# Design review: a minibinder against an HxlR-type protein

The target is an HTH hxlR-type domain-containing protein, a member of a helix-turn-helix family.

Target sequence: MIPENEMTDQEALSQAETICRTLREDDDGVRREVLAHAGSRWSLGILHALGVYGTMRHAEIKRQMTGVTQRMLTKTLRSMERDGLVVRREFGEIPPRVEYELTPLGMGLLIRMSPIWTWVVENVEDFRKARRIFDSQDDKKPAWQIPPSTPLDSDASD

Starting minibinder, 63 residues: MKILEKNLTKEEFIEASLEYLFEQGNDGDEAVVLKMADKYLEKGGFKSPDEYDEEFDKIFDEQ

Predicted starting complex, target first:
């Protein structure tokens, strides 16, 4: 969802320039590493599961995430916990019950990345078309015309 | 690591499984853990945590 007030082109360009600069100056990697969750299929799945369904146990999250292994889910939850996006709660039962939920930072990330993912989904056929066009260009070129050891400058070489 | 010990009873292996999973932040799906114990007895043990995890995922996905 895009904010009600649209930015001007100049404001959007200025914001993008600031973002690029701050990412280059990210000495401890926090900015890049937190932003990386926005492109991670497993982090996105956890954000969605917890954001939509609320507090969940490990097995419940796994059921929402087709293809994720126990090890990958554990690793991703630990990474998101380290970044303050989820919180792990242990209850004093025997054996202890363990639940996960989004923090305010985690919910904030989910809300802010959702418009980006919506835009990708809305344009997916255009992205597929672009890929098909690109891939078909390489298939049309014969491989024989470039000798292995010389620059492309002659038709006489085999 | 207790899940790799040989000659555990079914109950002993269930306890070991729950302990192993809890250390990973997973409080254990009861149905999957019971089937893991059946597999443990059938195979005569697991060789590594990786082998355990692979079997866990297989059993989990079959449900």

The target's site spans helices, strands and loops. It combines basic residues (R57, K62, R63, R71, R88), polar ones (H58, Q70, T74, Y100) and nonpolar ones (A59, P96, V98). All structures and binding outcomes here are computed, not measured. Substituted positions always belong to the binder, and each mutant is built on the current lead, initially the starting design.

## 1. Positions 3 and 60

This mutant combines I to L at position 3 with F to D at position 60. Loop residue I3 has no steady contact, while F60, in helix 3, rests against target A59, K62 and R63. Predicted affinity is reduced. No reliable pose emerges; lost packing at position 60 may contribute, but neither substitution is isolated.

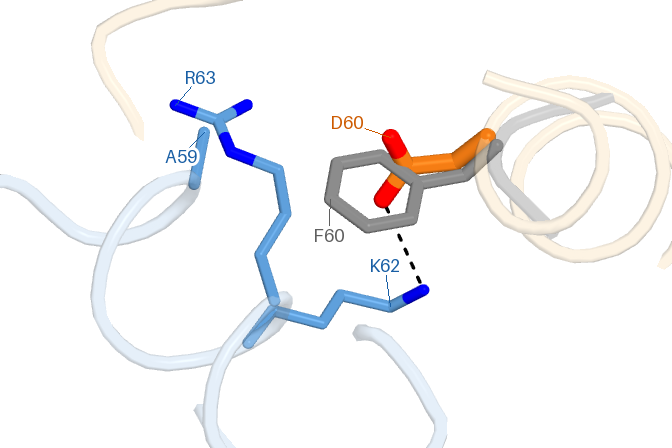
F to D at position 60, with the old side chain gray, the new one orange, and target A59, K62 and R63 blue. Throughout, dashed lines are the polar contacts of just the one model drawn; the text follows the consensus of the predictions, so the two can differ.

## 2. Position 25

G to D at position 25 alters a loop residue whose backbone hydrogen-bonds to target Y100. The mutant is predicted to bind far more weakly than the current lead. Its placement is uncertain, but the loop plausibly needs glycine's small size or flexibility.

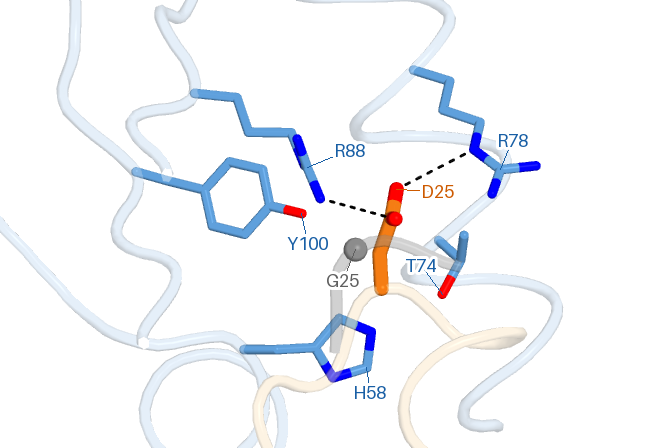
G to D at position 25, near target R88 and Y100.

## 3. Positions 27 and 50

D to E at position 27 accompanies D to M at position 50. Loop residue D27 pairs with target R57, touches R97 and V98, and hydrogen-bonds to the V98 backbone; D50, in helix 3, pairs with target R71. With both substitutions, expected affinity is much lower. The binding geometry is unresolved, and either salt bridge could be disrupted.

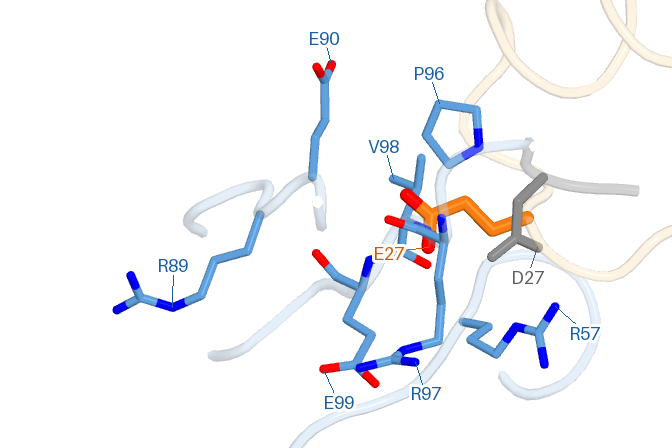
D to E at position 27, overlaid on the earlier pose beside target R57, R97 and V98.

## 4. Position 60

F to Y at position 60 adds a hydroxyl to the ring touching target A59, K62 and R63. Modelled engagement falls sharply. No dependable pose results, though the hydroxyl may fit poorly here.

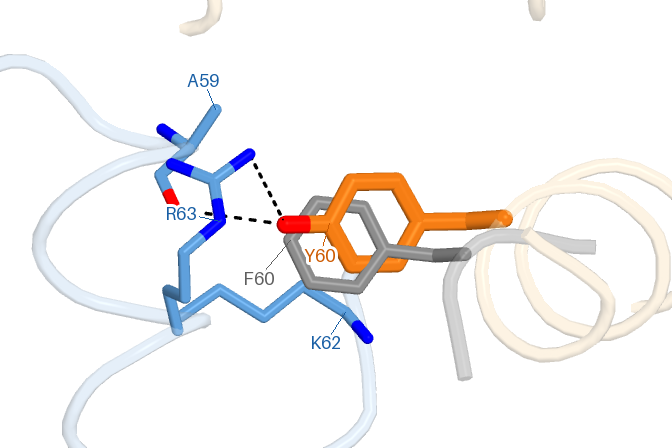
F to Y at position 60, beside target A59, K62 and R63.

## 5. Positions 22 and 27

F to Y at position 22 joins D to I at position 27. F22, in helix 1, touches target E90, P96 and V98, and its backbone hydrogen-bonds to R88; D27 engages target R57, R97 and V98. Predicted affinity is greatly reduced. The mutant cannot be placed reliably. Isoleucine cannot form a salt bridge, but tyrosine may also contribute.

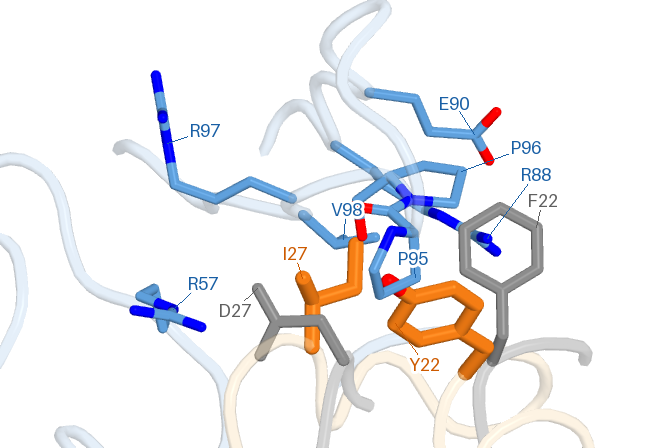
F to Y at position 22 and D to I at position 27, overlaid on the earlier pose near target R57, P96 and V98.

## 6. Position 26

N to H at position 26 replaces a loop amide that touches and hydrogen-bonds to target H58. This binder is predicted to bind far more weakly. Its contacts are uncertain; the ring may be too bulky.

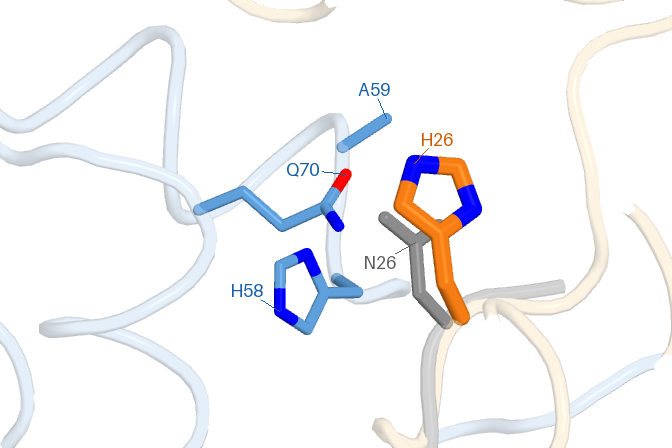
N to H at position 26, near target H58 and Q70.

## 7. Positions 22 and 57

F to E at position 22 comes with D to N at position 57. F22 lies against target E90, P96 and V98. D57, in helix 3, pairs with target K62, touches T69 and hydrogen-bonds to the Q70 backbone. With both in place, expected affinity is much lower. No clear pose emerges; lost aromatic packing and lost charge pairing are both plausible causes.

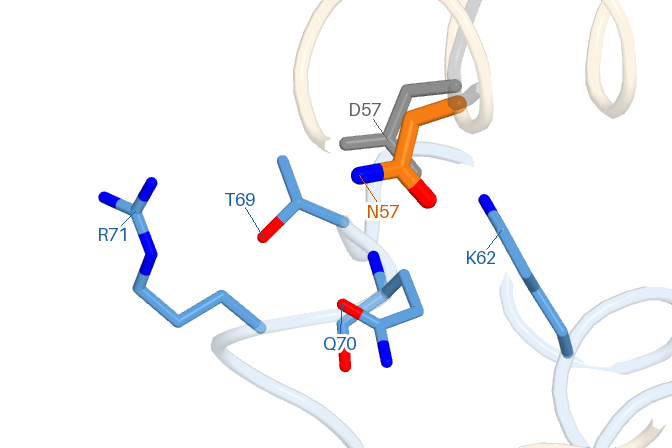
D to N at position 57, overlaid on the earlier pose beside target K62, T69 and Q70.

## 8. Position 60

F to L at position 60 exchanges the ring against target A59, K62 and R63 for a branched side chain. Modelled engagement drops steeply. The arrangement is unresolved, but hydrophobicity alone appears insufficient here.

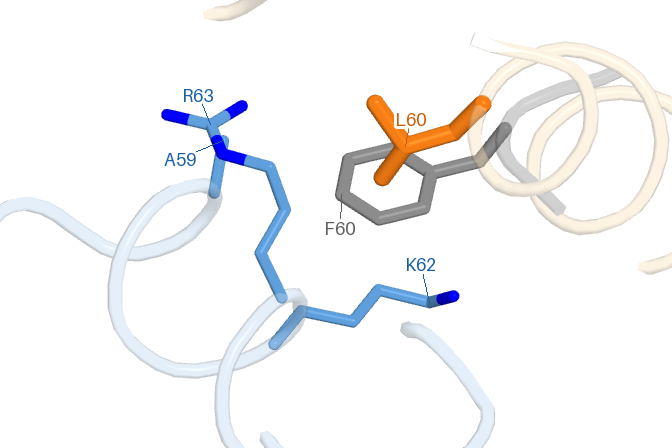
F to L at position 60, beside target A59, K62 and R63.

## 9. Positions 29 and 56

D to E at position 29 accompanies F to L at position 56. Loop residue D29 pairs with target R63, and F56, in helix 3, touches target Q70. Predicted affinity improves, and both substitutions enter the current lead.

Both new residues keep those contacts. Target Q70 gains a hydrogen bond from binder N26 and packing from binder D53, while binder D61 loses its salt bridge to target K62. The longer acid or smaller hydrophobe may improve seating, but their contributions cannot be separated.

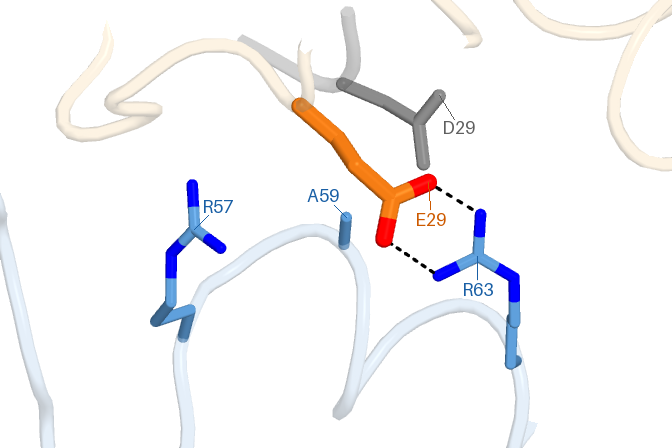
D to E at position 29, near target R57, A59 and R63.

## 10. Position 60

F to Q at position 60 puts an amide where the ring meets target A59, K62 and R63. Modelled engagement is comparable to the current lead, which keeps F60. Glutamine touches and hydrogen-bonds to target K62, and the binder's G28 backbone bonds to target R57, perhaps offsetting lost packing.

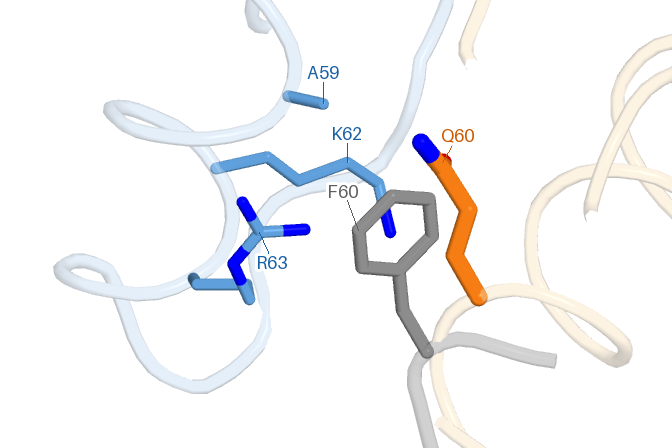
F to Q at position 60, beside target A59, K62 and R63.

## 11. Positions 25 and 26

G to N at position 25 joins N to L at position 26. G25 hydrogen-bonds to target Y100, and N26 to target H58 and Q70. Predicted affinity is greatly reduced. No trustworthy pose results; losing glycine may strain the loop, and leucine's side chain cannot hydrogen-bond.

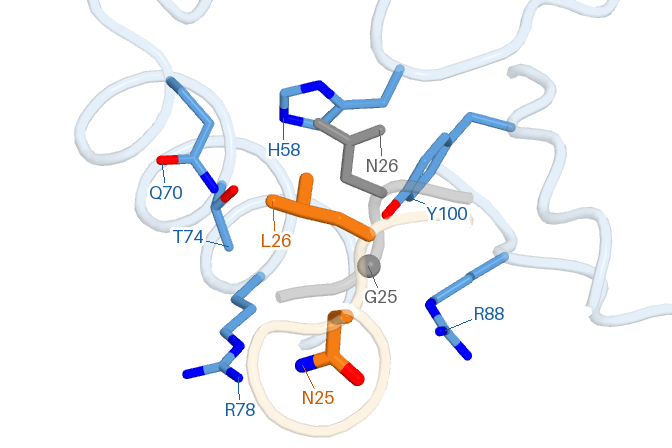
G to N at position 25 and N to L at position 26, near target H58, Q70 and Y100.

## 12. Positions 57 and 60

D to T at position 57 comes with F to Y at position 60. D57 engages target K62, T69 and Q70; F60 touches target A59, K62 and R63. The mutant is predicted to bind far more weakly. Its placement is unclear. Tyrosine alone is costly in mutant 4, so threonine's share is unknown.

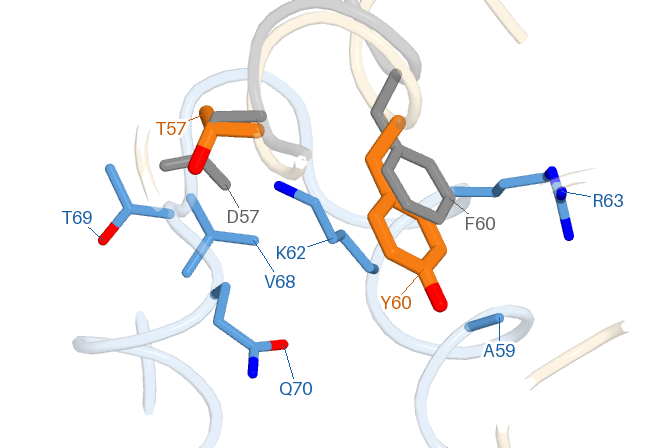
D to T at position 57 and F to Y at position 60, overlaid on the earlier pose near target K62, R63 and Q70.

## 13. Positions 24 and 29

Q to D at position 24 accompanies E to H at position 29. Q24, in helix 1, meets target T74 through packing and a backbone hydrogen bond; E29 pairs with target R63. With both substitutions, expected affinity is much lower. Contacts are unresolved, but shortening residue 24 or removing the acid at 29 could be responsible.

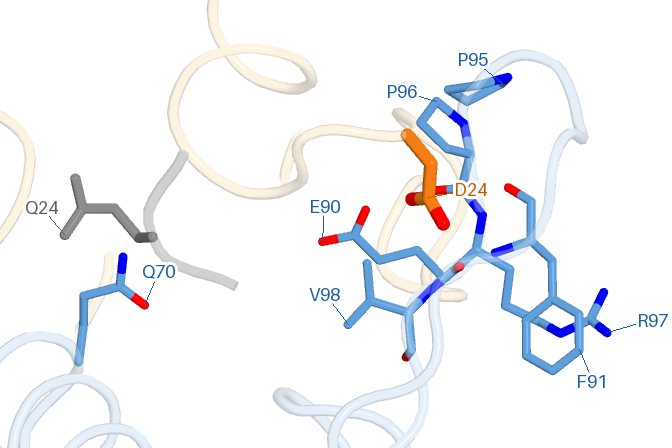
Q to D at position 24, overlaid on the earlier pose with target Q70, P96 and V98.

## 14. Position 56

L to Q at position 56 makes the side chain against target Q70 polar. Modelled engagement falls sharply. The mutant has no reliable pose; a nonpolar residue may be needed to seat helix 3.

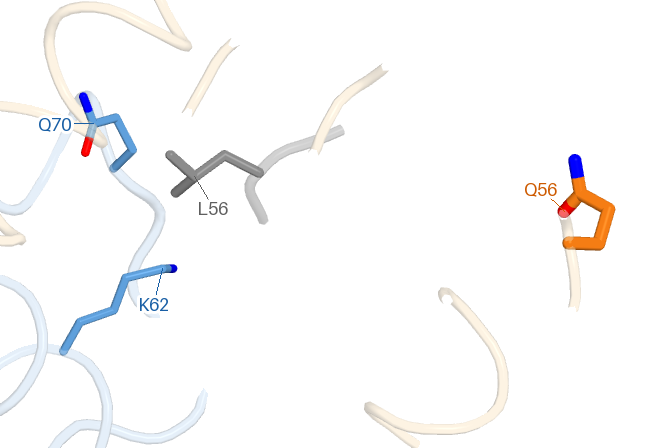
L to Q at position 56, overlaid on the earlier pose beside target K62 and Q70.

## 15. Position 18

L to Y at position 18 changes a helix 1 residue that only grazes target P95. Predicted affinity improves, and Y18 joins the current lead. Tyrosine makes no consistent target contact, although the binder's G28 backbone gains a hydrogen bond to target R57. The benefit may be indirect, since Y18's contacts do not explain it.

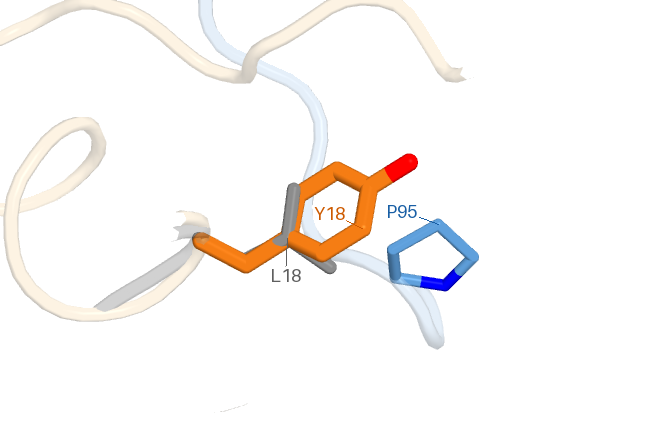
L to Y at position 18, near target P95.

## 16. Position 26

N to D at position 26 adds charge to the residue hydrogen-bonded to target H58 and Q70. This mutant is predicted to bind more strongly and becomes the current lead.

D26 keeps those contacts. Binder Q24 trades its backbone bond to target T74 for side-chain hydrogen bonds to Q70 and T74, with packing against T74. Aspartate probably preserves asparagine's fit while complementing the basic site.

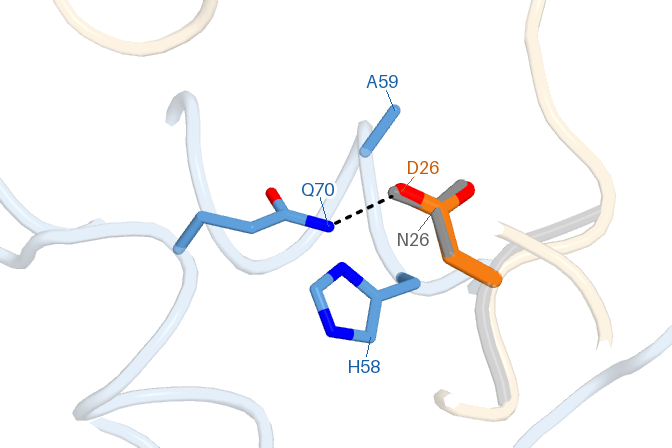
N to D at position 26, near target H58 and Q70.

## 17. Position 25

G to H at position 25 adds a ring where the backbone bonds to target Y100. With histidine present, expected affinity is much lower. H25 keeps that bond and also touches and hydrogen-bonds to target R88. These contacts do not explain the loss, which may reflect loop strain.

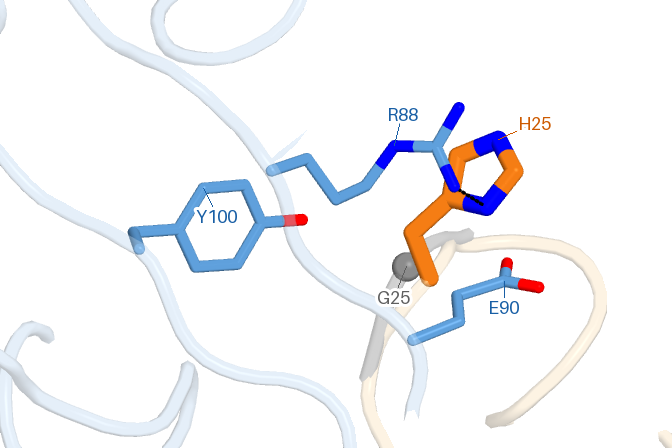
G to H at position 25, near target R88, E90 and Y100.

## 18. Position 29

E to P at position 29 replaces the acid that touches target A59 and pairs with R63. Modelled engagement is greatly reduced. The pose is uncertain, but proline cannot make the salt bridge and may distort the loop.

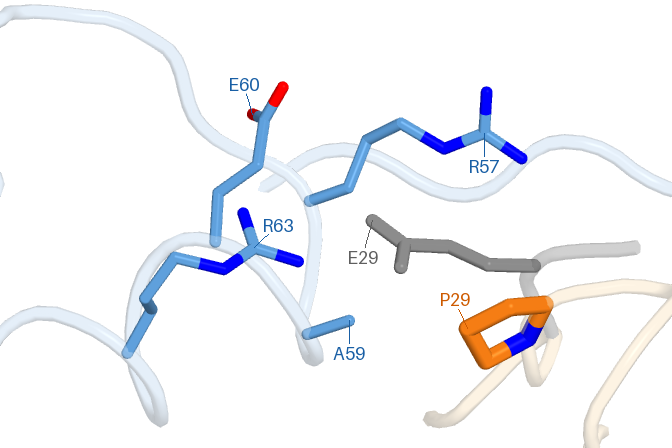
E to P at position 29, near target A59 and R63.

## What the target favors

The best design carries L to Y at position 18, N to D at position 26, D to E at position 29 and F to L at position 56. It is predicted to bind far better than the start, with a confidently modelled interface.

Final sequence: MKILEKNLTKEEFIEASYEYLFEQGDDGEEAVVLKMADKYLEKGGFKSPDEYDEELDKIFDEQ

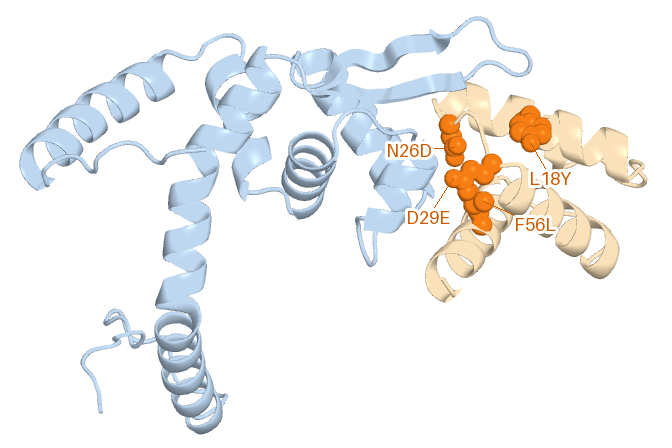
The final complex, with the target pale blue, the binder pale orange and substituted side chains as orange spheres.

The predictions favor an acidic binder loop: D26 against target H58 and Q70, D27 against R57 and V98, and E29 against R63. Just before these, binder Q24 supplies hydrogen bonds and position 25 favors glycine. Binder D50 and D57 pair with target R71 and K62, though neither acid, nor D27, is tested alone.

Packing comes from binder F22 against target P96 and V98, a nonpolar residue 56 against target Q70, and F60 against target A59, K62 and R63. Glutamine is a comparable alternative at position 60, and tyrosine is favored at 18.

The predictions argue against replacing G25, and against histidine at 26, proline at 29, glutamine at 56, and tyrosine or leucine at 60. Added negative charge appears useful only where it fits: aspartate helps at position 26 and is very costly at 25.